The target is a DUF4369 domain-containing protein from Bacteroidota.

Target sequence: MKKTLAILLFTFIAAISFAQTDSIRGKQFQLKGKIINQIQLTPHCGVVAWGTVIEFQIISFSDTSYKNDSIGVIFTCPEFYKNNFFEIGATYTLKVADENQANFGWAIPNESLLSKYNLKKKLWVMKADKQQ

Starting minibinder sequence: SLAAFVALLKEVVAAAKELIENNPEEAGPILERTFAILSRGFHRYHNALNEQEELSEEERELKEQMVQNMSQLHMLVDQAAANQ

Predicted complex (target, then binder):
């Protein structure tokens, strides 16, 4: 086949790669933990963009500089998760980022819970998987 | 002012609870309209506070109260709508 087709395919692959590198801001970490304390419900996202702090007892955390046994992280629009997704004592595997991915601020009623932890930056949940 | 808006939110939350308790069938449409109006003020103050590099202690406390009362109002609106 023609060299032209190969060049077009390479160009398309390169464009996809650049789009992927621009989609997530900040440093990302893996966190495995159990939910502790309590879970504060928020209204559904819509006119107001709601978030909530959920606290975890750490099982493993890829940020080795973090020394506490527990941590608070921010879930945005927690109502988008299935019913009963958030359970005290259940184990989760999380991907978190140290930057807000939105171009707007989130309304977080329990944001002051973060002051309990020695965080250099707030951590935002990008993906959460509940261990069955 | 931020303080005046927060005071208004607290009064509206109290009134919303009374409306739901005393007039549950009328509460939904009234509270939905009220929430829509207050959401505009909320966004103005919330955006302004988020654009500041630092908040005074008073501003931090008022911001927390504003967000908490707005959340409570939204939950009451949803409660009133579900009772329809």

All structures and binding outcomes described here were predicted computationally, and none was measured in an experiment.

## Mutant 1: position 70

Changing methionine 70 to phenylalanine, in helix 3 of the binder, was predicted to impair binding. The methionine lay against the target's Trp50, and the phenylalanine kept that contact while also reaching the target's Val48. Touching more of the target did not help, perhaps because a rigid ring fits beside the tryptophan less well than a flexible chain. The starting design remained the parent sequence, on which the next mutant was built.

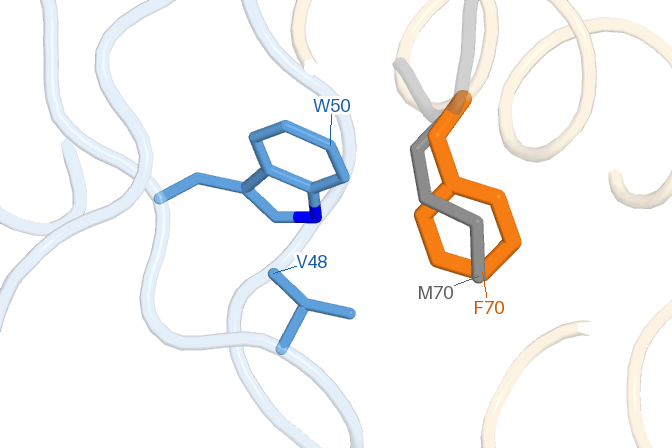
Methionine 70 to phenylalanine, with the old side chain in gray, the new one in orange, and the target's Val48 and Trp50 in blue. The close-ups each come from a single predicted structure, whose polar contacts are dashed; a bond that most other predictions lack is treated as absent in the text.

## Mutant 2: positions 42 and 74

Phenylalanine 42 to histidine in helix 2, together with histidine 74 to arginine in helix 3, was predicted to be very harmful. In the parent sequence, Phe42 covered the target's Val48 and Ala107, while His74 rested on the target's Pro43 and His44 and hydrogen-bonded to its Trp50. The mutant could not be placed reliably on the target and was dropped. Either the more polar ring or the long, charged arginine could have been responsible.

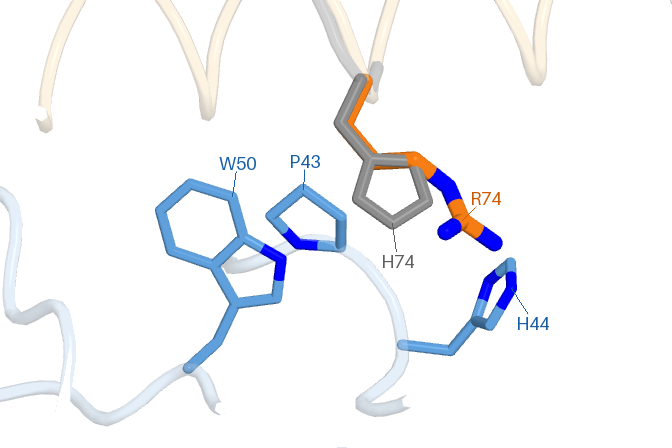
Histidine 74 to arginine, overlaid on the parent's pose, with the target's Pro43, His44 and Trp50.

## Mutant 3: position 70

Mutating methionine 70 to isoleucine gave a binder predicted to bind far more weakly. Where methionine had met the target's Trp50, there was now no trustworthy model of the complex to inspect. Isoleucine and phenylalanine are both hydrophobic, so this site seemed to need something more specific, possibly an unbranched, adaptable chain. Met70 stayed.

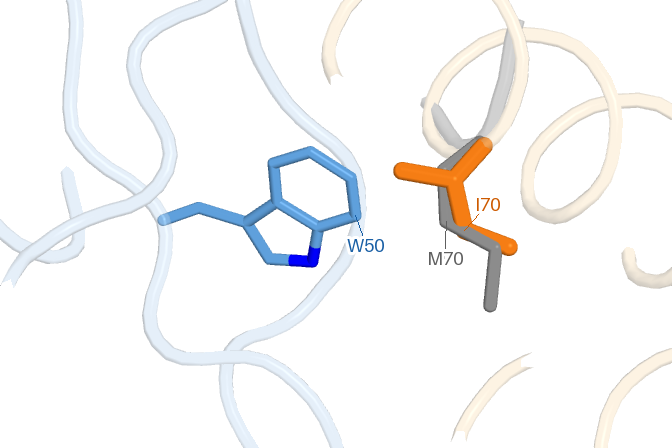
Methionine 70 to isoleucine, beside the target's Trp50.

## Mutant 4: position 74

Histidine 74 to threonine was predicted to be harmful and was not kept. Threonine still touched the target's Pro43 but lost the contact with its His44 and the hydrogen bond to its Trp50, probably for lack of reach. New contacts from the binder's Phe35 and Ser71, to the target's Val47 and Pro43 respectively, did not compensate.

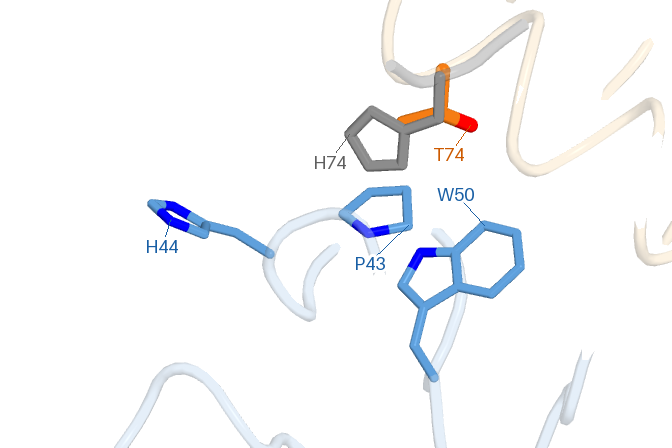
Histidine 74 to threonine, with the target's Pro43, His44 and Trp50.

## Mutant 5: position 63

In helix 3, lysine 63 to leucine was predicted to impair binding severely. The lysine had no persistent contact with the target, yet without it the binder's placement became uncertain. The contacts did not explain this result, and the parent sequence kept its lysine.

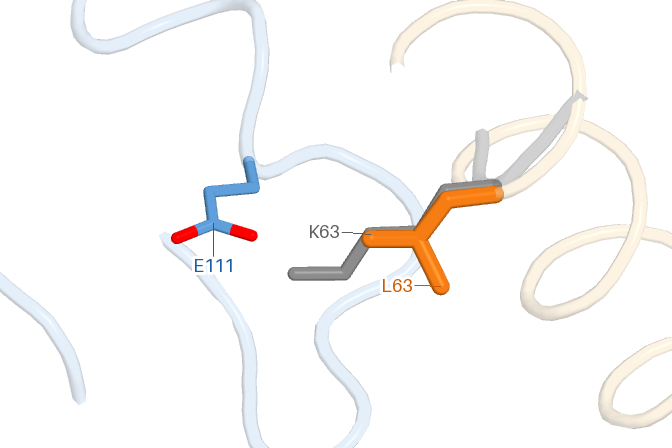
Lysine 63 to leucine, overlaid on the parent's pose, with the target's Glu111.

## Mutant 6: position 75

Methionine 75 to phenylalanine, also in helix 3, was predicted to improve binding. Both side chains sat against the target's Thr42 and Pro43, so the gain presumably came from a better fit to the same partners. An aromatic face often stacks well against a proline ring. Phe75 entered the parent sequence.

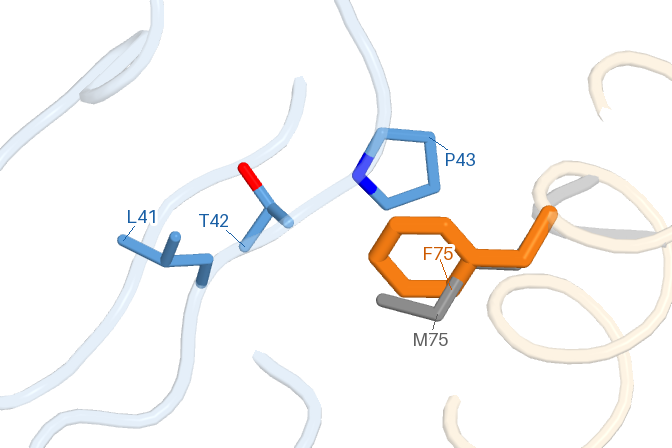
Methionine 75 to phenylalanine, with the target's Leu41, Thr42 and Pro43.

## Mutant 7: positions 35 and 63

A mutant combining phenylalanine 35 to valine in helix 2 with lysine 63 to serine in helix 3 was predicted to bind much more weakly. Phe35 had only grazed the target's Val48, and Lys63 its Glu111, which hardly explained why no dependable complex emerged. Lys63 had now been replaced in two badly affected mutants, although here its role could not be separated from that of Phe35. Neither mutation was kept.

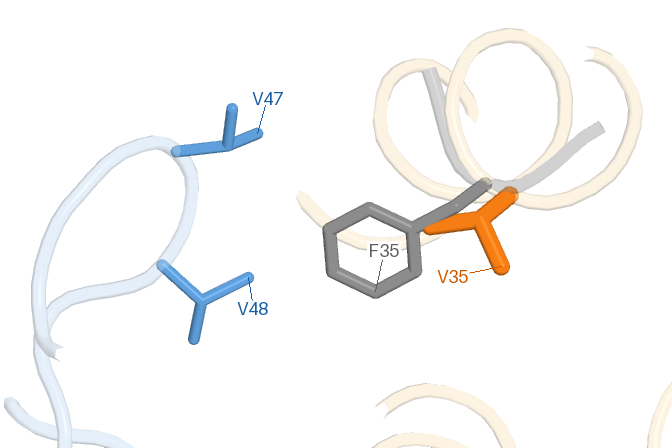
Phenylalanine 35 to valine, with the target's Val47 and Val48.

## Mutant 8: position 71

Serine 71 to alanine, in helix 3, was predicted to be harmless but brought no clear gain. Alanine preserved the serine's contact with the target's Trp50 and added one with its Pro43. The hydroxyl therefore looked dispensable, with either small residue fitting between these rings. The parent sequence retained serine.

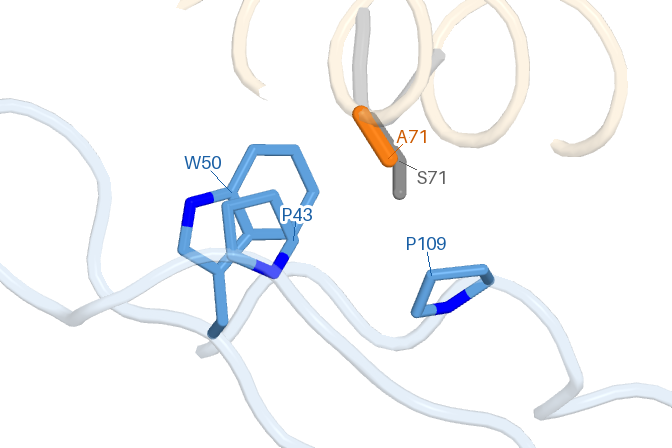
Serine 71 to alanine, with the target's Pro43, Trp50 and Pro109.

## Mutant 9: positions 21 and 74

Together, glutamate 21 to lysine in helix 1 and histidine 74 to glutamine in helix 3 were predicted to be helpful. Position 21 had no lasting contact with the target before or after. Like histidine, Gln74 touched the target's Pro43 and hydrogen-bonded to its Trp50, but it also leaned on that tryptophan and traded packing against the target's His44 for a hydrogen bond to that residue's backbone. Elsewhere, the binder's Phe35 picked up the target's Val47, and Ser71 its Pro43.

An amide can donate and accept hydrogen bonds at once, which made glutamine a plausible source of the gain, but neither mutation was tested alone. Both were carried forward.

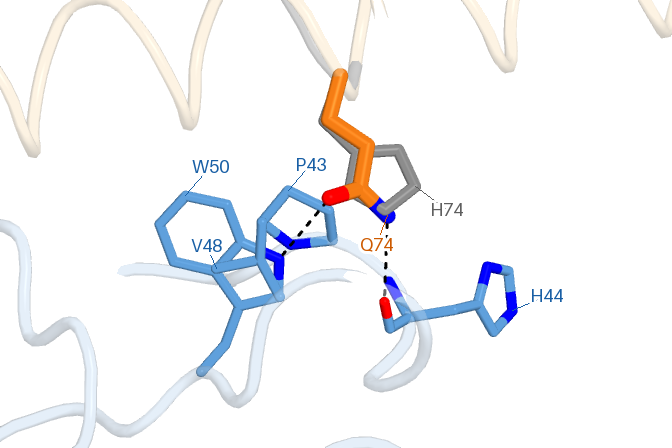
Histidine 74 to glutamine, with the target's Pro43, His44, Val48 and Trp50.

## Mutant 10: position 78

Farther along helix 3, aspartate 78 to leucine was predicted to be strongly harmful. The aspartate had just brushed the target's Pro43 and His44, whereas leucine found no consistent partner. Losing such light contacts seemed too little to explain the size of the effect, though a hydrophobic side chain may be poorly suited to the polar groups nearby. The mutation was discarded.

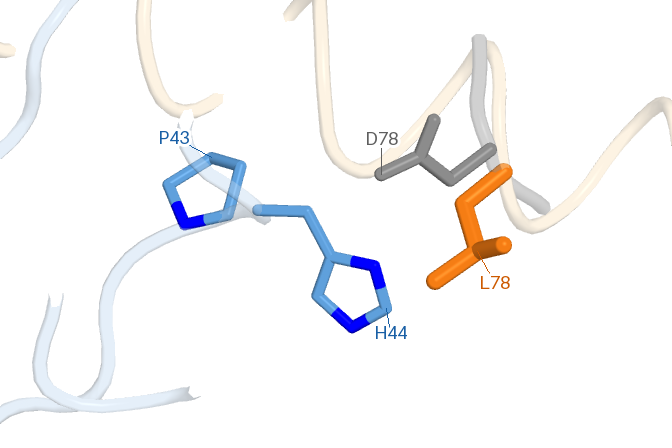
Aspartate 78 to leucine, with the target's Pro43 and His44.

## Mutant 11: position 78

With aspartate 78 changed to glutamate, the design was predicted to bind more tightly. In place of aspartate's glancing contacts, Glu78 settled against the target's Pro43 and His44 and hydrogen-bonded to both the backbone and side chain of that histidine. One extra methylene apparently brought the same carboxylate within reach. Although the binder's Phe35 lost its contact with the target's Val47, this mutant became the parent sequence.

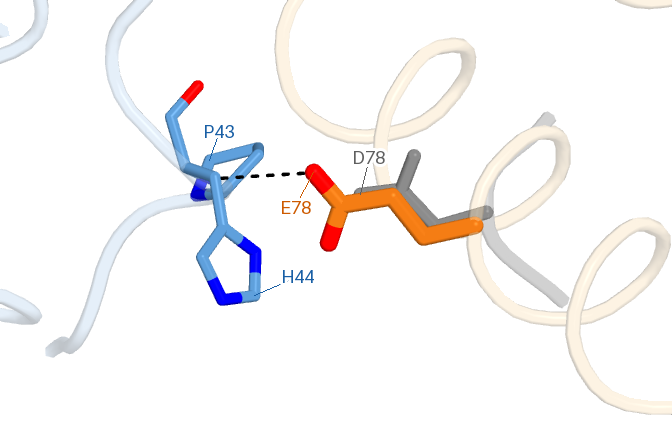
Aspartate 78 to glutamate, with the target's Pro43 and His44.

## Mutant 12: position 75

Phenylalanine 75 to alanine was predicted to weaken binding. The ring by now spanned the target's Leu41, Thr42 and Pro43, whereas alanine scarcely reached the proline, and the binder's Ser71 lost its contact with that residue too. This supported the idea that the loop rewards a broad hydrophobic surface, and Phe75 was retained.

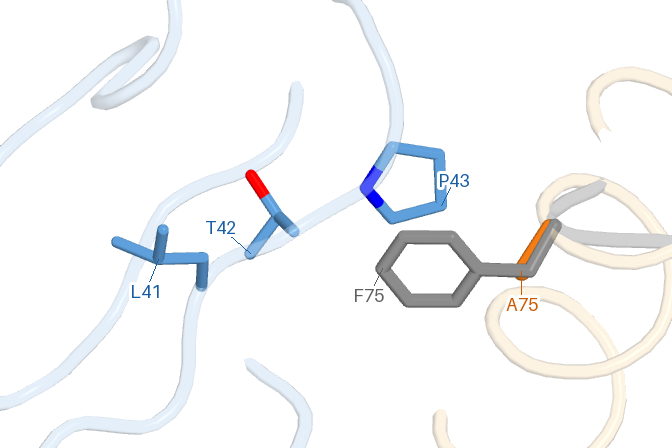
Phenylalanine 75 to alanine, with the target's Leu41, Thr42 and Pro43.

## Mutant 13: position 50

Predicted binding was essentially unchanged by asparagine 50 to histidine, in helix 2. Asparagine made only marginal contact with the target's Gly105, while histidine lay against both that glycine and the neighboring Phe104. The added contact seemed to be worth little, and the parent sequence stayed as it was.

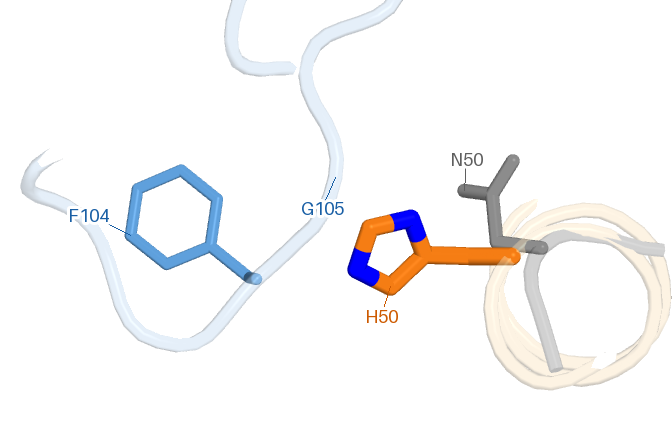
Asparagine 50 to histidine, with the target's Phe104 and Gly105.

## Mutant 14: position 46

Histidine 46 to threonine, one turn earlier in helix 2, was predicted to impair binding greatly. The histidine had lain along the target's Gly105, Trp106 and Ala107, and threonine held none of these contacts. A short, branched side chain probably could not replace a flat ring across this stretch of loop. The binder kept His46.

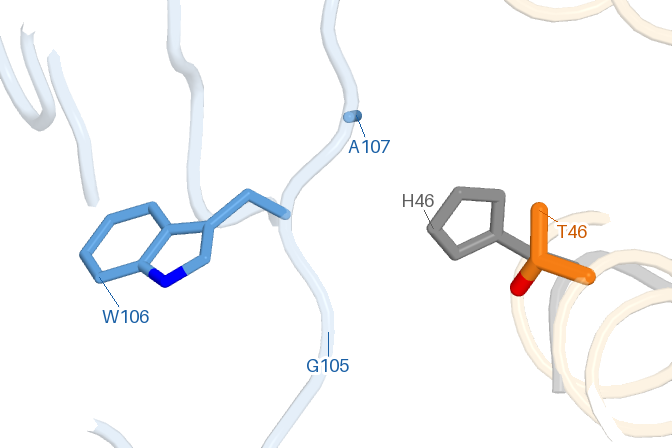
Histidine 46 to threonine, with the target's Gly105, Trp106 and Ala107.

## Mutant 15: position 39

The mutant carrying serine 39 to histidine, in helix 2, was predicted to bind more weakly and was set aside. Serine had only skimmed the target's Val47 and Val48. His39 pressed against Val47 and hydrogen-bonded to its backbone, and the binder's Phe35 regained contact with the same valine. However, the binder's His43 lost its own bond to that backbone and its contact with the target's Val48. The new histidine appeared to displace an existing interaction with a poorer one.

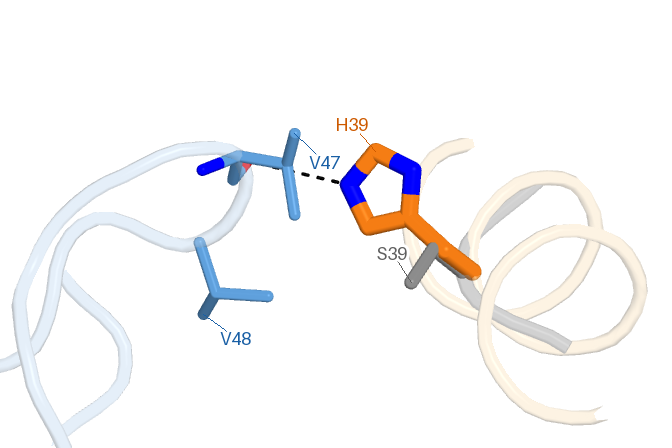
Serine 39 to histidine, with the target's Val47 and Val48.

## Mutant 16: positions 75 and 78

Pairing phenylalanine 75 to histidine with glutamate 78 to alanine was predicted to be highly harmful. Neither new residue stayed in touch with the target, so the binder lost both Phe75's cover over the target's Leu41, Thr42 and Pro43 and Glu78's hydrogen bonds to its His44. Earlier mutants suggested that both positions mattered, but their shares in this loss were unknown. Both mutations were dropped.

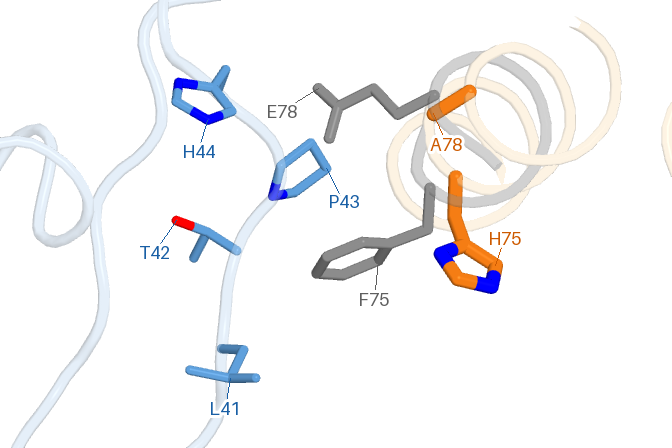
Phenylalanine 75 to histidine and glutamate 78 to alanine, with the target's Leu41, Thr42, Pro43 and His44.

## Mutant 17: positions 46 and 74

Histidine 46 to isoleucine, combined with glutamine 74 to methionine, gave much weaker predicted binding and was not adopted. The model of the complex was too uncertain to show new contacts. The mutations removed the ring that lay along the target's Gly105 to Ala107 and the amide that bonded to its His44 backbone and Trp50. Either loss, or both, could have accounted for the result.

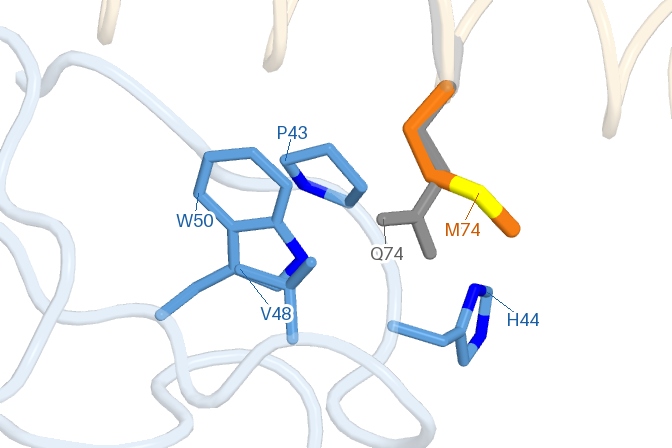
Glutamine 74 to methionine, with the target's Pro43, His44, Val48 and Trp50.

## The final design

The best design was mutant 11, which carried glutamate 21 to lysine, histidine 74 to glutamine, methionine 75 to phenylalanine and aspartate 78 to glutamate. It was predicted to bind far more tightly than the starting design, with a confidently modelled interface.

Final sequence: SLAAFVALLKEVVAAAKELIKNNPEEAGPILERTFAILSRGFHRYHNALNEQEELSEEERELKEQMVQNMSQLQFLVEQAAANQ

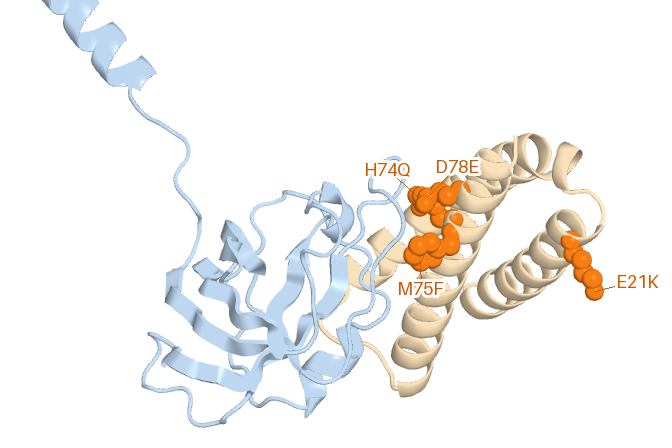
The final complex, with the target in pale blue, the binder in pale orange, and side chains that differ from the start as orange spheres.

## What this target wants from a binder

The predictions favored two helices laid against a surface made mostly of loops. On binder helix 3, they preferred phenylalanine at 75 over the target's Leu41 to Pro43, and glutamate at 78, long enough to hydrogen-bond to its His44. Position 74 seemed to need a polar side chain reaching both that histidine and the target's Trp50, as glutamine did. Beside the tryptophan, flexible methionine was preferred at 70, and either serine or alanine served at 71.

On helix 2, the predictions favored histidine at 46 along the target's Gly105 to Ala107, and an undisturbed His43 bonded to the target's Val47 backbone. The binder's Phe42 and Val67 supplied hydrophobic contacts around the target's Ala107, while Glu64 and Gln68 hydrogen-bonded to the target's Ser112 and Pro109 backbone respectively, though none of these four was mutated alone.

The predictions argued against shortening the side chains at 46, 74 or 75, placing a branched or aromatic residue at 70 or leucine at 78, and competing with His43 from position 39. They also favored keeping the binder's Lys63, even though its contacts gave no reason why.